Mutating a nanobody against a LuxR family protein

The target is a regulatory LuxR family protein from Enterobacteriaceae.

Target sequence: MDVLINGSLNNCHKLFPELTIWQLEIMVLYSAGLTQKEIASIKKISKQAVSKALNDSKDRYHLENLESIRYVFIARRLSHIPF

Starting nanobody, numbered sequentially along the chain: QVQLVESGGGSVQAGGSLRLSCAASGRTSSIYLMAWFRQAPGKERENVAVISVDSGLTYYAESVKGRFTISRDNAKNTVYLQMNSLKPEDTAVYYCAAARRDGYYDRRAKDYAYWGQGTQVTVSS

This is the structural model for those sequences.
Amino acid sequence: MDVLINGSLNNCHKLFPELTIWQLEIMVLYSAGLTQKEIASIKKISKQAVSKALNDSKDRYHLENLESIRYVFIARRLSHIPF
Amino acid sequence: QVQLVESGGGSVQAGGSLRLSCAASGRTSSIYLMAWFRQAPGKERENVAVISVDSGLTYYAESVKGRFTISRDNAKNTVYLQMNSLKPEDTAVYYCAAARRDGYYDRRAKDYAYWGQGTQVTVSS
């Protein structure tokens, strides 16, 4: 249920092996519905750093916009959840 | 201003096990990643394993996957490397390293701002 549980995050990393740990953690929070400002507060970093991580992730998967990150993350997670 | 101190190195026969420890002190709230690197004589320093302070997410080099385990004790600001099924090729100086929260990358030595002095691991055949 909590996608930040260690075992669950390692399974997410297997689905997105191209991402750094930094990018994956930020993508998970973004895909959970947090705003970039909320992510920046939780991670104790600048909003610019959050935006960079999200845009680099978007570019690595050749997506046109940040909303597509959420769809890709959800789709891969749903296709790998037992049940 | 973070100080890293490694311990637990030594000599062991092939197939044996060792556990390295790295204690962090100072401004540890600025640390985002902790990692182990190693450097064999005449070779470049290479990443062995990484752990995120925030999530506990880990990364392992292919050469150690399944044999080495990185873990962290948040209460003690200490990171461990459990090394099992050791091979002579694992012989190296092992370094603990830490990256700041303003870092973006996770696997290159230049991404790490703080380093320990290193601890020798020697695996005899």

All structures here, and all verdicts on whether binding rises, falls or holds, are computed rather than measured.

1. Are Tyr32 to Gly and Ser55 to Thr worth making in the binder? Probably, yes: a large gain in binding is predicted. Position 32 in CDR1 gives up its contacts with target Trp22 and Glu25, and the pose shifts. Thr55 in CDR2 keeps serine's hydrogen bond to target Glu25, packs against Leu29 and pairs its backbone with Ile5 and Asn6. That pairing may drive the gain, though neither mutation is tested alone. This mutant becomes the template.

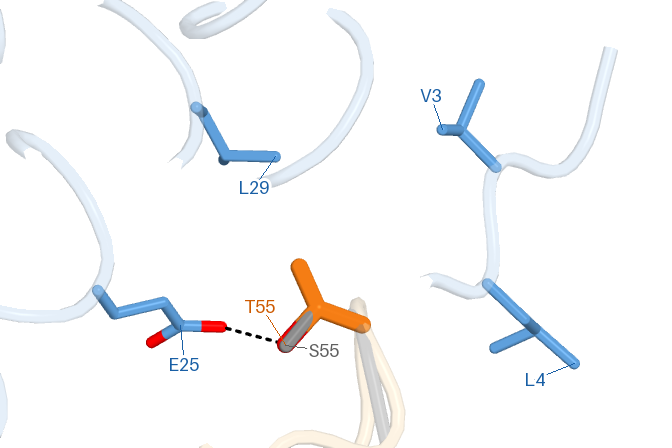
Ser55 to Thr near target Glu25 and Leu29, with the old binder laid onto the new pose, the old side chain gray, the new one orange and target residues blue. Dashes in these pictures mark polar contacts in a single prediction; a bond that most other predictions lack is treated as absent in the text.

2. Is Thr55 to Val likely to hurt the interaction with the target? Yes, binding is predicted to weaken. Valine still rests against target Glu25 and Leu29, but the hydrogen bond to Glu25 and the backbone pairing with Ile5 and Asn6 disappear. The two side chains are similar in shape, so threonine's hydroxyl is probably what matters.

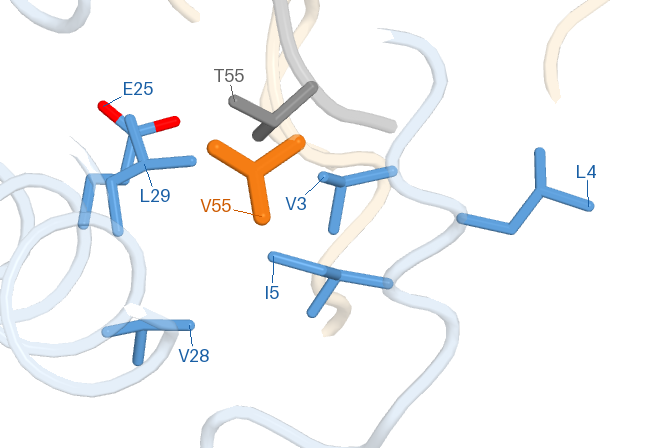
Thr55 to Val beside target Ile5, Glu25 and Leu29.

3. Does Leu33 to Met leave binding intact? Yes, predicted binding is essentially untouched. The CDR1 leucine lies against target Ile21, whereas methionine only grazes it, suggesting that close packing here is dispensable. The template keeps leucine.

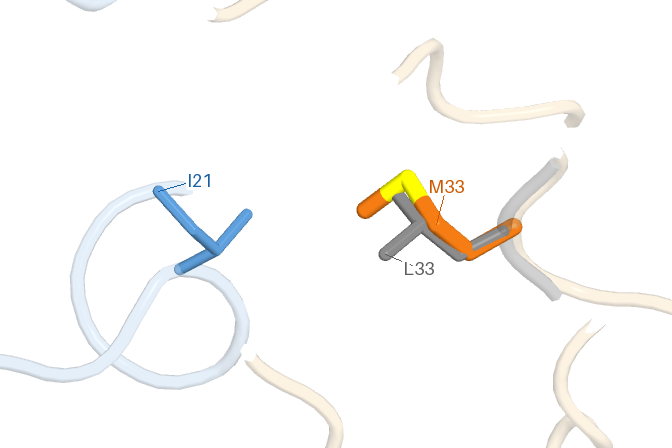
Leu33 to Met beside target Ile21.

4. Would Asp54 to Arg pay off? Probably, yes: a gain in binding is predicted. The CDR2 aspartate forms a salt bridge with target Lys43 but sits near the negative Glu25. Arginine instead stretches along target Ile42, Lys43 and Lys44. Less repulsion from Glu25 and broader packing seem to outweigh both the lost bridge and the nearby positive charge of Lys44. This mutant becomes the template.

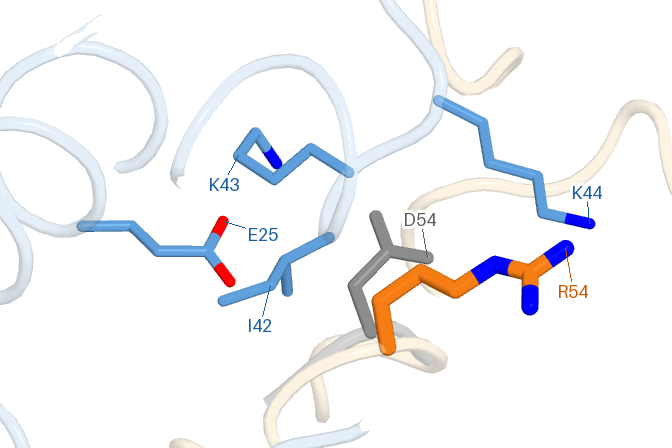
Asp54 to Arg among target Glu25, Ile42, Lys43 and Lys44.

5. Could Gly103 to Ser harm the interaction? Yes, a large loss is expected. Either residue at this CDR3 position merely brushes target Trp22, so the local contacts do not explain the result. Elsewhere, binder Arg54 loses target Ile42 amid other rearrangements. The loop may need a backbone shape that glycine adopts more easily.

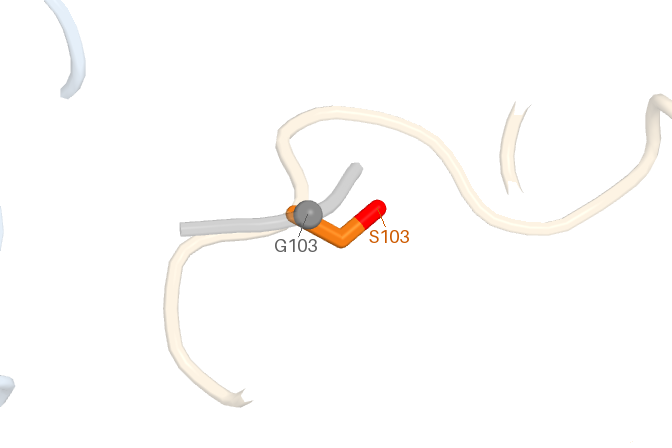
Gly103 to Ser, with no target residue close enough to be drawn.

6. Do Gly56 to Leu and Tyr105 to Asn preserve binding? No, they are predicted to impair it severely. Leu56 in CDR2 packs against target Leu4, which glycine hardly reaches. Asn105 in CDR3 retains the backbone bond to target Trp22 but loses tyrosine's packing with Ile21 and Trp22 and its hydrogen bonds to Glu25 and Lys43. Losing the tyrosine is the likelier cause, although the pair cannot establish that.

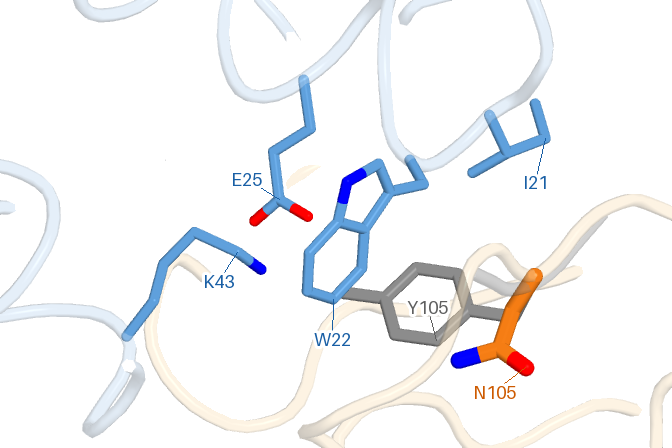
Tyr105 to Asn among target Ile21, Trp22, Glu25 and Lys43.

7. Is Leu57 to Tyr worth trying? Probably not; binding is predicted to fall sharply. Leucine in CDR2 nestles against target Ile5, Gly7 and Leu9, while the mutant cannot be placed reliably on the target. A rigid ring with a polar tip may suit this nonpolar patch poorly.

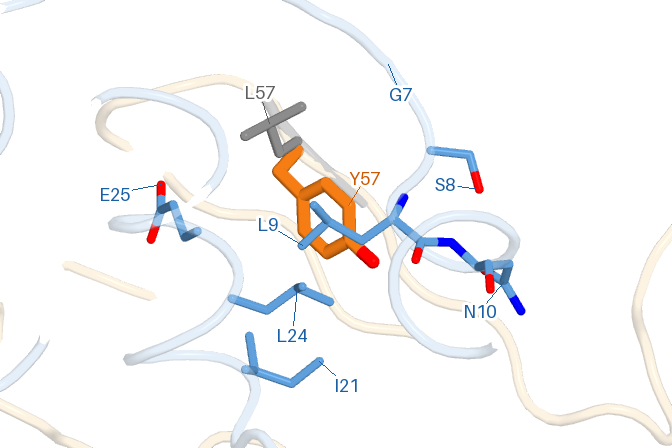
Leu57 to Tyr, laid onto the template's pose, near target Gly7, Leu9, Ile21 and Glu25.

8. Are Ser52 to Asn and Arg54 to Lys likely to weaken the interaction? Yes, the predicted loss is large. In the template, these CDR2 residues supply a hydrogen bond to target Glu25 and packing along Ile42 to Lys44, respectively. The mutant has no dependable pose. Keeping the positive charge does not protect it, but either mutation could be responsible.

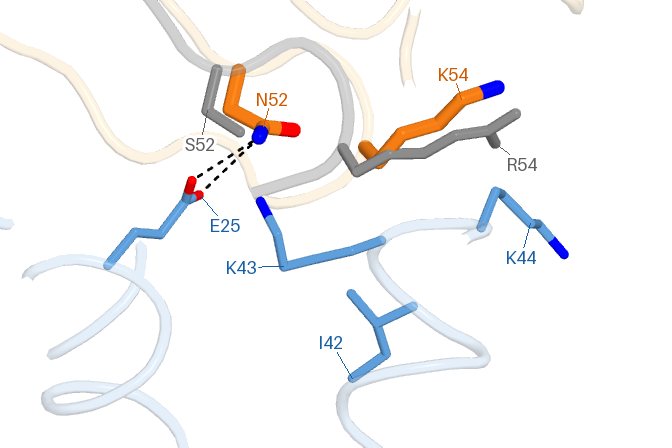
Ser52 to Asn and Arg54 to Lys near target Glu25, Ile42, Lys43 and Lys44.

9. Does binding hold up with Asp106 to Gln? No, it is predicted to suffer badly. The CDR3 aspartate sits against target Thr20 and hydrogen-bonds to the backbone of Ile21. With glutamine, no convincing complex emerges, perhaps because a longer, neutral side chain cannot reproduce that bond's geometry.

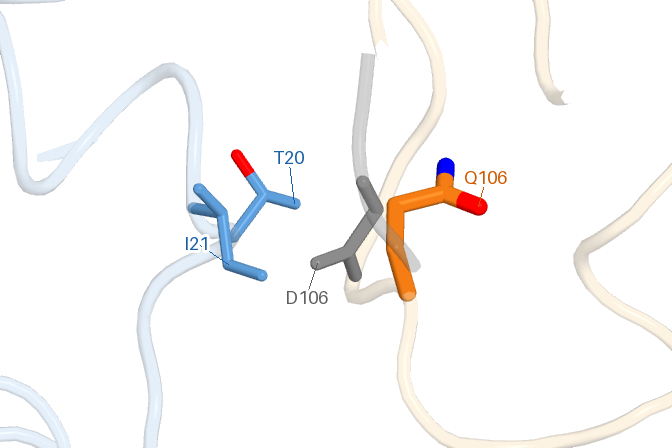
Asp106 to Gln beside target Thr20 and Ile21.

10. Is there anything to gain from Thr58 to Ile with Tyr105 to Phe? Probably not; a steep drop in binding is predicted. Thr58 in CDR2 hydrogen-bonds to the target backbone at Gly7 and Leu9, and Tyr105 bonds to target Glu25 and Lys43. Each mutation removes a hydroxyl, and the pose becomes uncertain. Lost polar contacts are a plausible cause, but the two effects cannot be separated.

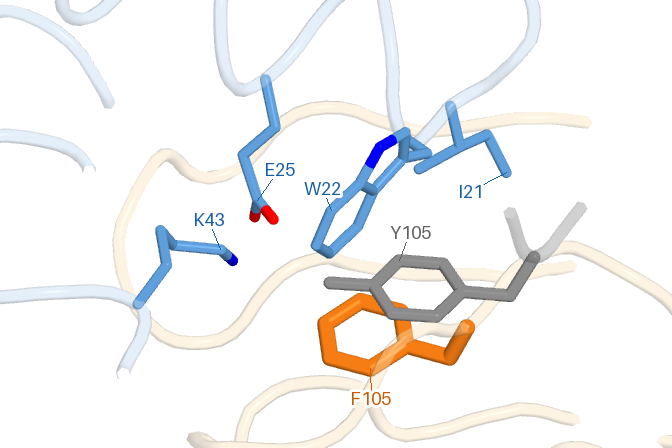
Tyr105 to Phe among target Ile21, Trp22, Glu25 and Lys43.

11. Would Arg107 to Asn hurt the interaction? Yes, weaker binding is expected. This CDR3 position touches target Ile21 either way, but binder Leu33 and Tyr105 stop packing against that isoleucine. Arginine may help indirectly by keeping its neighbours in place.

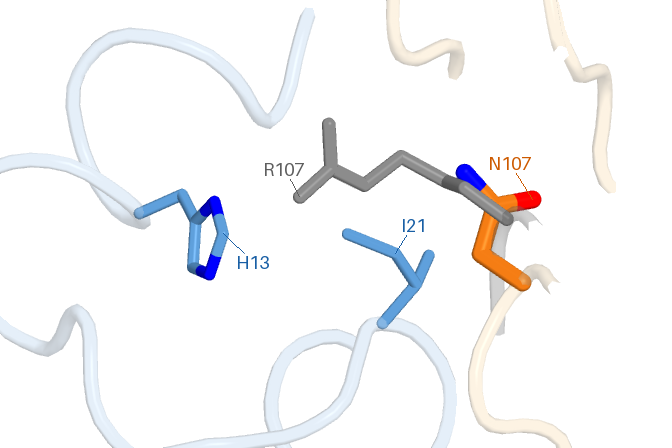
Arg107 to Asn near target His13 and Ile21.

12. Do Arg101 to Leu and Gly103 to Asp leave binding intact? No, a large loss is predicted. Leu101 in CDR3 still meets target Lys44 but cannot make arginine's hydrogen bond to its backbone. Position 103 stays at the fringe of target Trp22. Since serine there is also costly, replacing the glycine could account for much of the damage.

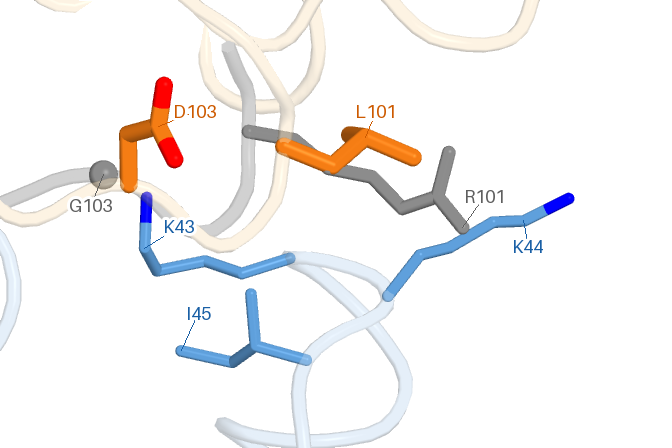
Arg101 to Leu and Gly103 to Asp, with target Lys43, Lys44 and Ile45.

13. Are Ser52 to Leu and Tyr59 to Phe worthwhile? Probably not; predicted binding falls a long way. Ser52 hydrogen-bonds to target Glu25, while Tyr59, also in CDR2, bonds to target His13 and lies against Leu9, Asn10 and Ile21. Neither replacement can make those bonds, and no trustworthy pose results. Crowding by leucine might contribute too.

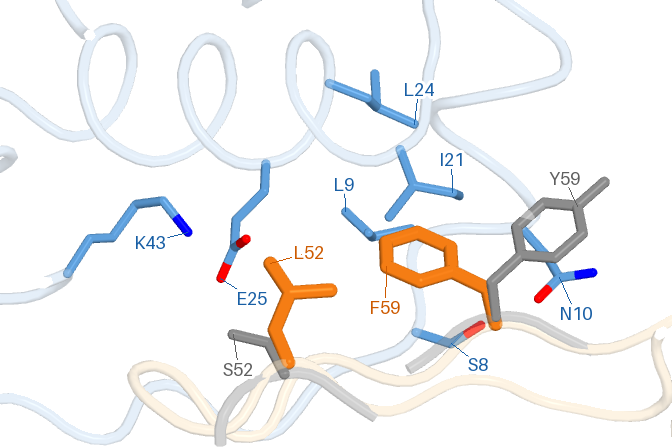
Ser52 to Leu and Tyr59 to Phe, laid onto the template's pose, near target Leu9, Asn10, Ile21 and Glu25.

14. Is Asp106 to Ile likely to damage the interaction? Yes, it is expected to damage it greatly. Isoleucine's side chain cannot hydrogen-bond to the backbone of target Ile21, and the binder's placement becomes unreliable. Taken with the glutamine mutant, this suggests that the site needs a short, charged acceptor.

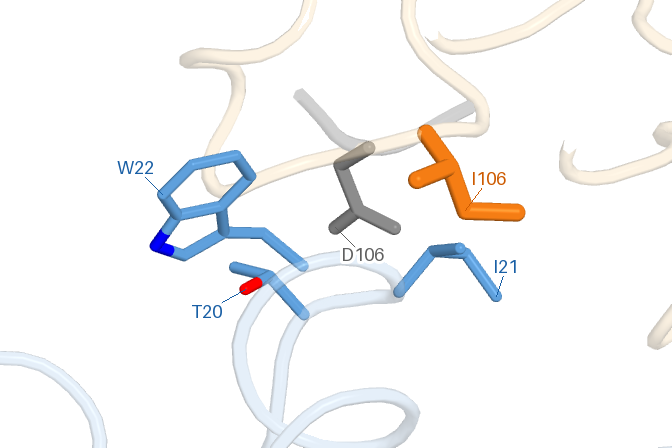
Asp106 to Ile, laid onto the template's pose, beside target Thr20, Ile21 and Trp22.

15. Is binding preserved with Arg54 to Glu, Gly56 to Leu and Leu57 to Trp? No, it is predicted to decline. Glu54 forms a salt bridge with target Lys44, Leu56 makes little contact, and Trp57 spreads over a patch including target Leu4, Leu9, Val28 and Leu29. However, binder Thr55 loses its backbone pairing with target Ile5 and Asn6, which the added contacts apparently fail to offset.

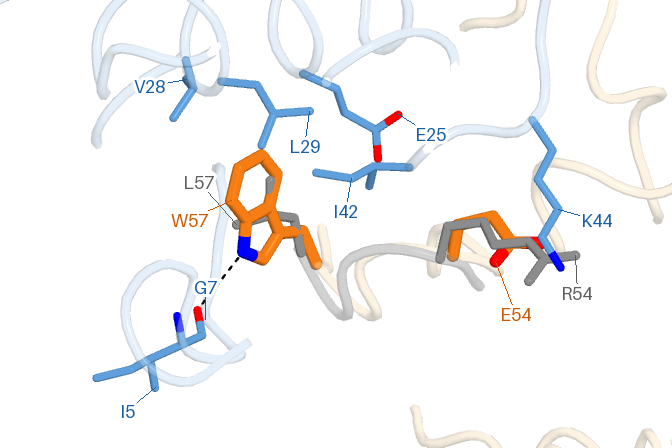
Arg54 to Glu and Leu57 to Trp, with target Ile5, Val28, Leu29 and Lys44.

16. Would the binder benefit from Leu57 to Asn? Probably not; much weaker binding is predicted. Asparagine hydrogen-bonds to target Glu25 and the Gly7 backbone, but leucine's packing against Ile5 goes, as does binder Thr55's backbone bond to that residue. New polar bonds seem a poor trade for leucine's hydrophobic fit.

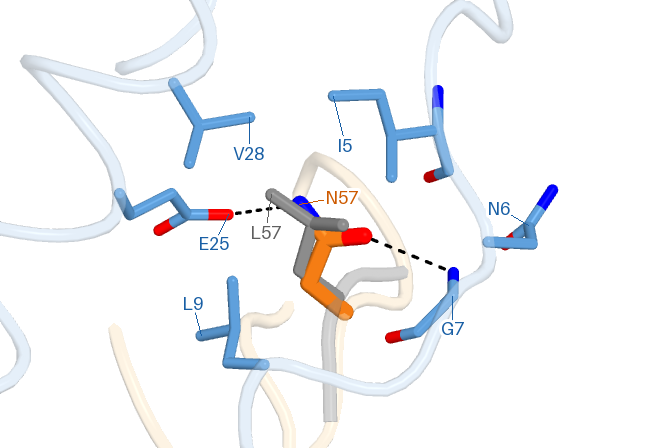
Leu57 to Asn among target Ile5, Gly7, Leu9 and Glu25.

17. Might Arg107 to Ser hurt the interaction? Yes, it is predicted to do so. Serine scarcely reaches target Ile21, where arginine packs, and binder Leu33 again loses its contact there. Both shorter, neutral replacements fare worse, so length or charge probably matters at this position.

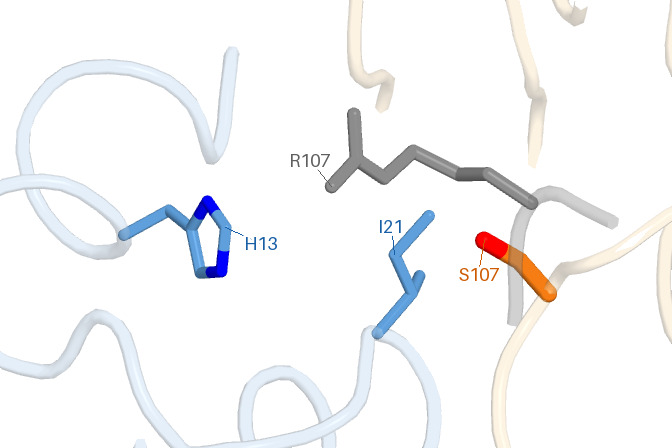
Arg107 to Ser near target His13 and Ile21.

18. Do Leu33 to Ile, Ser52 to Thr and Tyr104 to His leave binding intact? Yes, and they are predicted to improve it. Ile33 eases away from target Ile21, Thr52 trades a hydrogen bond to target Glu25 for packing, and His104 in CDR3 keeps tyrosine's contact with target Trp22. Binder Arg54 leaves target Ile42 but gains Asp2 and a backbone bond with Val3. The extended pairing may help, though no single mutation can take the credit. This mutant becomes the template.

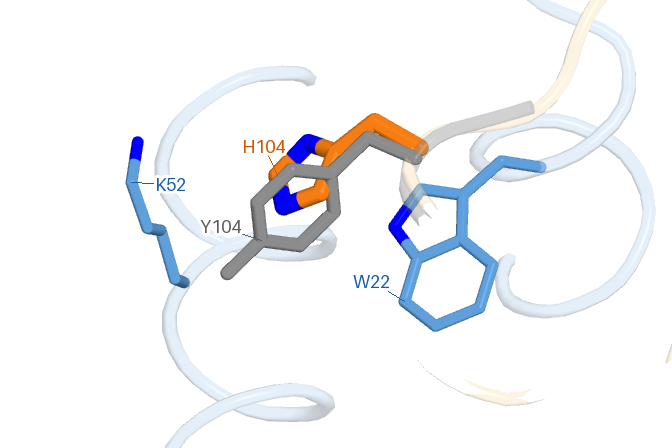
Tyr104 to His near target Trp22 and Lys52.

19. Is Thr55 to Lys worth making? Probably not; binding is predicted to fall. Lysine reaches target Ile5, Leu29 and Ile42 but forfeits the hydrogen bond to Glu25 and the backbone pairing with Ile5 and Asn6. Binder Arg54 also loses its bond to target Val3. As with valine, packing seems unable to replace the bonds that threonine supports.

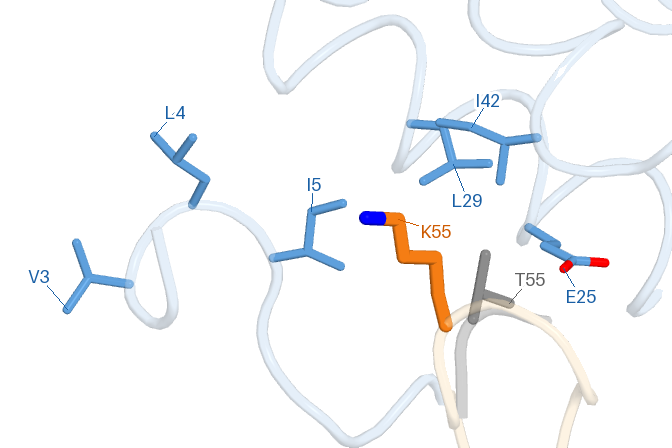
Thr55 to Lys among target Ile5, Glu25, Leu29 and Ile42.

The best design is mutant 18, which has a confidently modelled interface and is predicted to bind far better than the starting nanobody. It carries Tyr32 to Gly, Leu33 to Ile, Ser52 to Thr, Asp54 to Arg, Ser55 to Thr and Tyr104 to His.

Final sequence: QVQLVESGGGSVQAGGSLRLSCAASGRTSSIGIMAWFRQAPGKERENVAVITVRTGLTYYAESVKGRFTISRDNAKNTVYLQMNSLKPEDTAVYYCAAARRDGHYDRRAKDYAYWGQGTQVTVSS

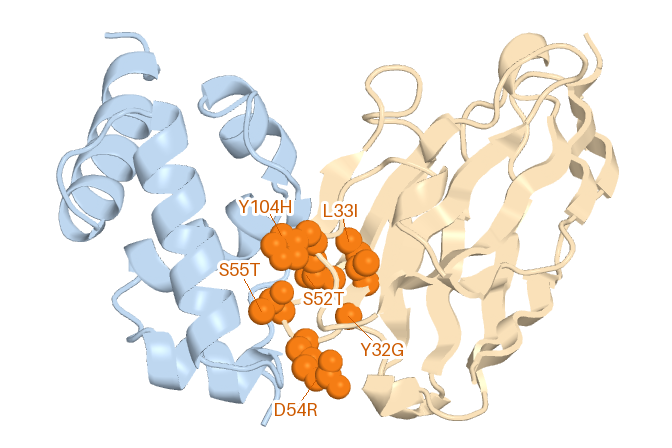
The final complex, with the target pale blue, the binder pale orange and side chains that differ from the start as orange spheres.

The predictions favor a binder whose CDR2 backbone pairs with the target's N-terminal stretch, from Val3 to Leu9, through positions 54, 55 and 58. They prefer arginine to aspartate at 54, threonine at 55 with its hydroxyl on target Glu25, and leucine at 57 against the nonpolar patch. In CDR3, they favor glycine at 103, aspartate at 106 for the backbone of target Ile21, and arginine at 107 packed against that same residue.

Combined mutants give less direct support for glycine at binder position 32, a small hydroxyl-bearing residue at 52, threonine at 58, arginine at 101 and hydrogen-bonding tyrosines at 59 and 105. Positions 33 and 104 appear to tolerate similar side chains. The changes to avoid are those that replace Gly103 or Asp106, strip the hydroxyl from Thr55, or add side-chain contacts at the expense of the CDR2 backbone pairing.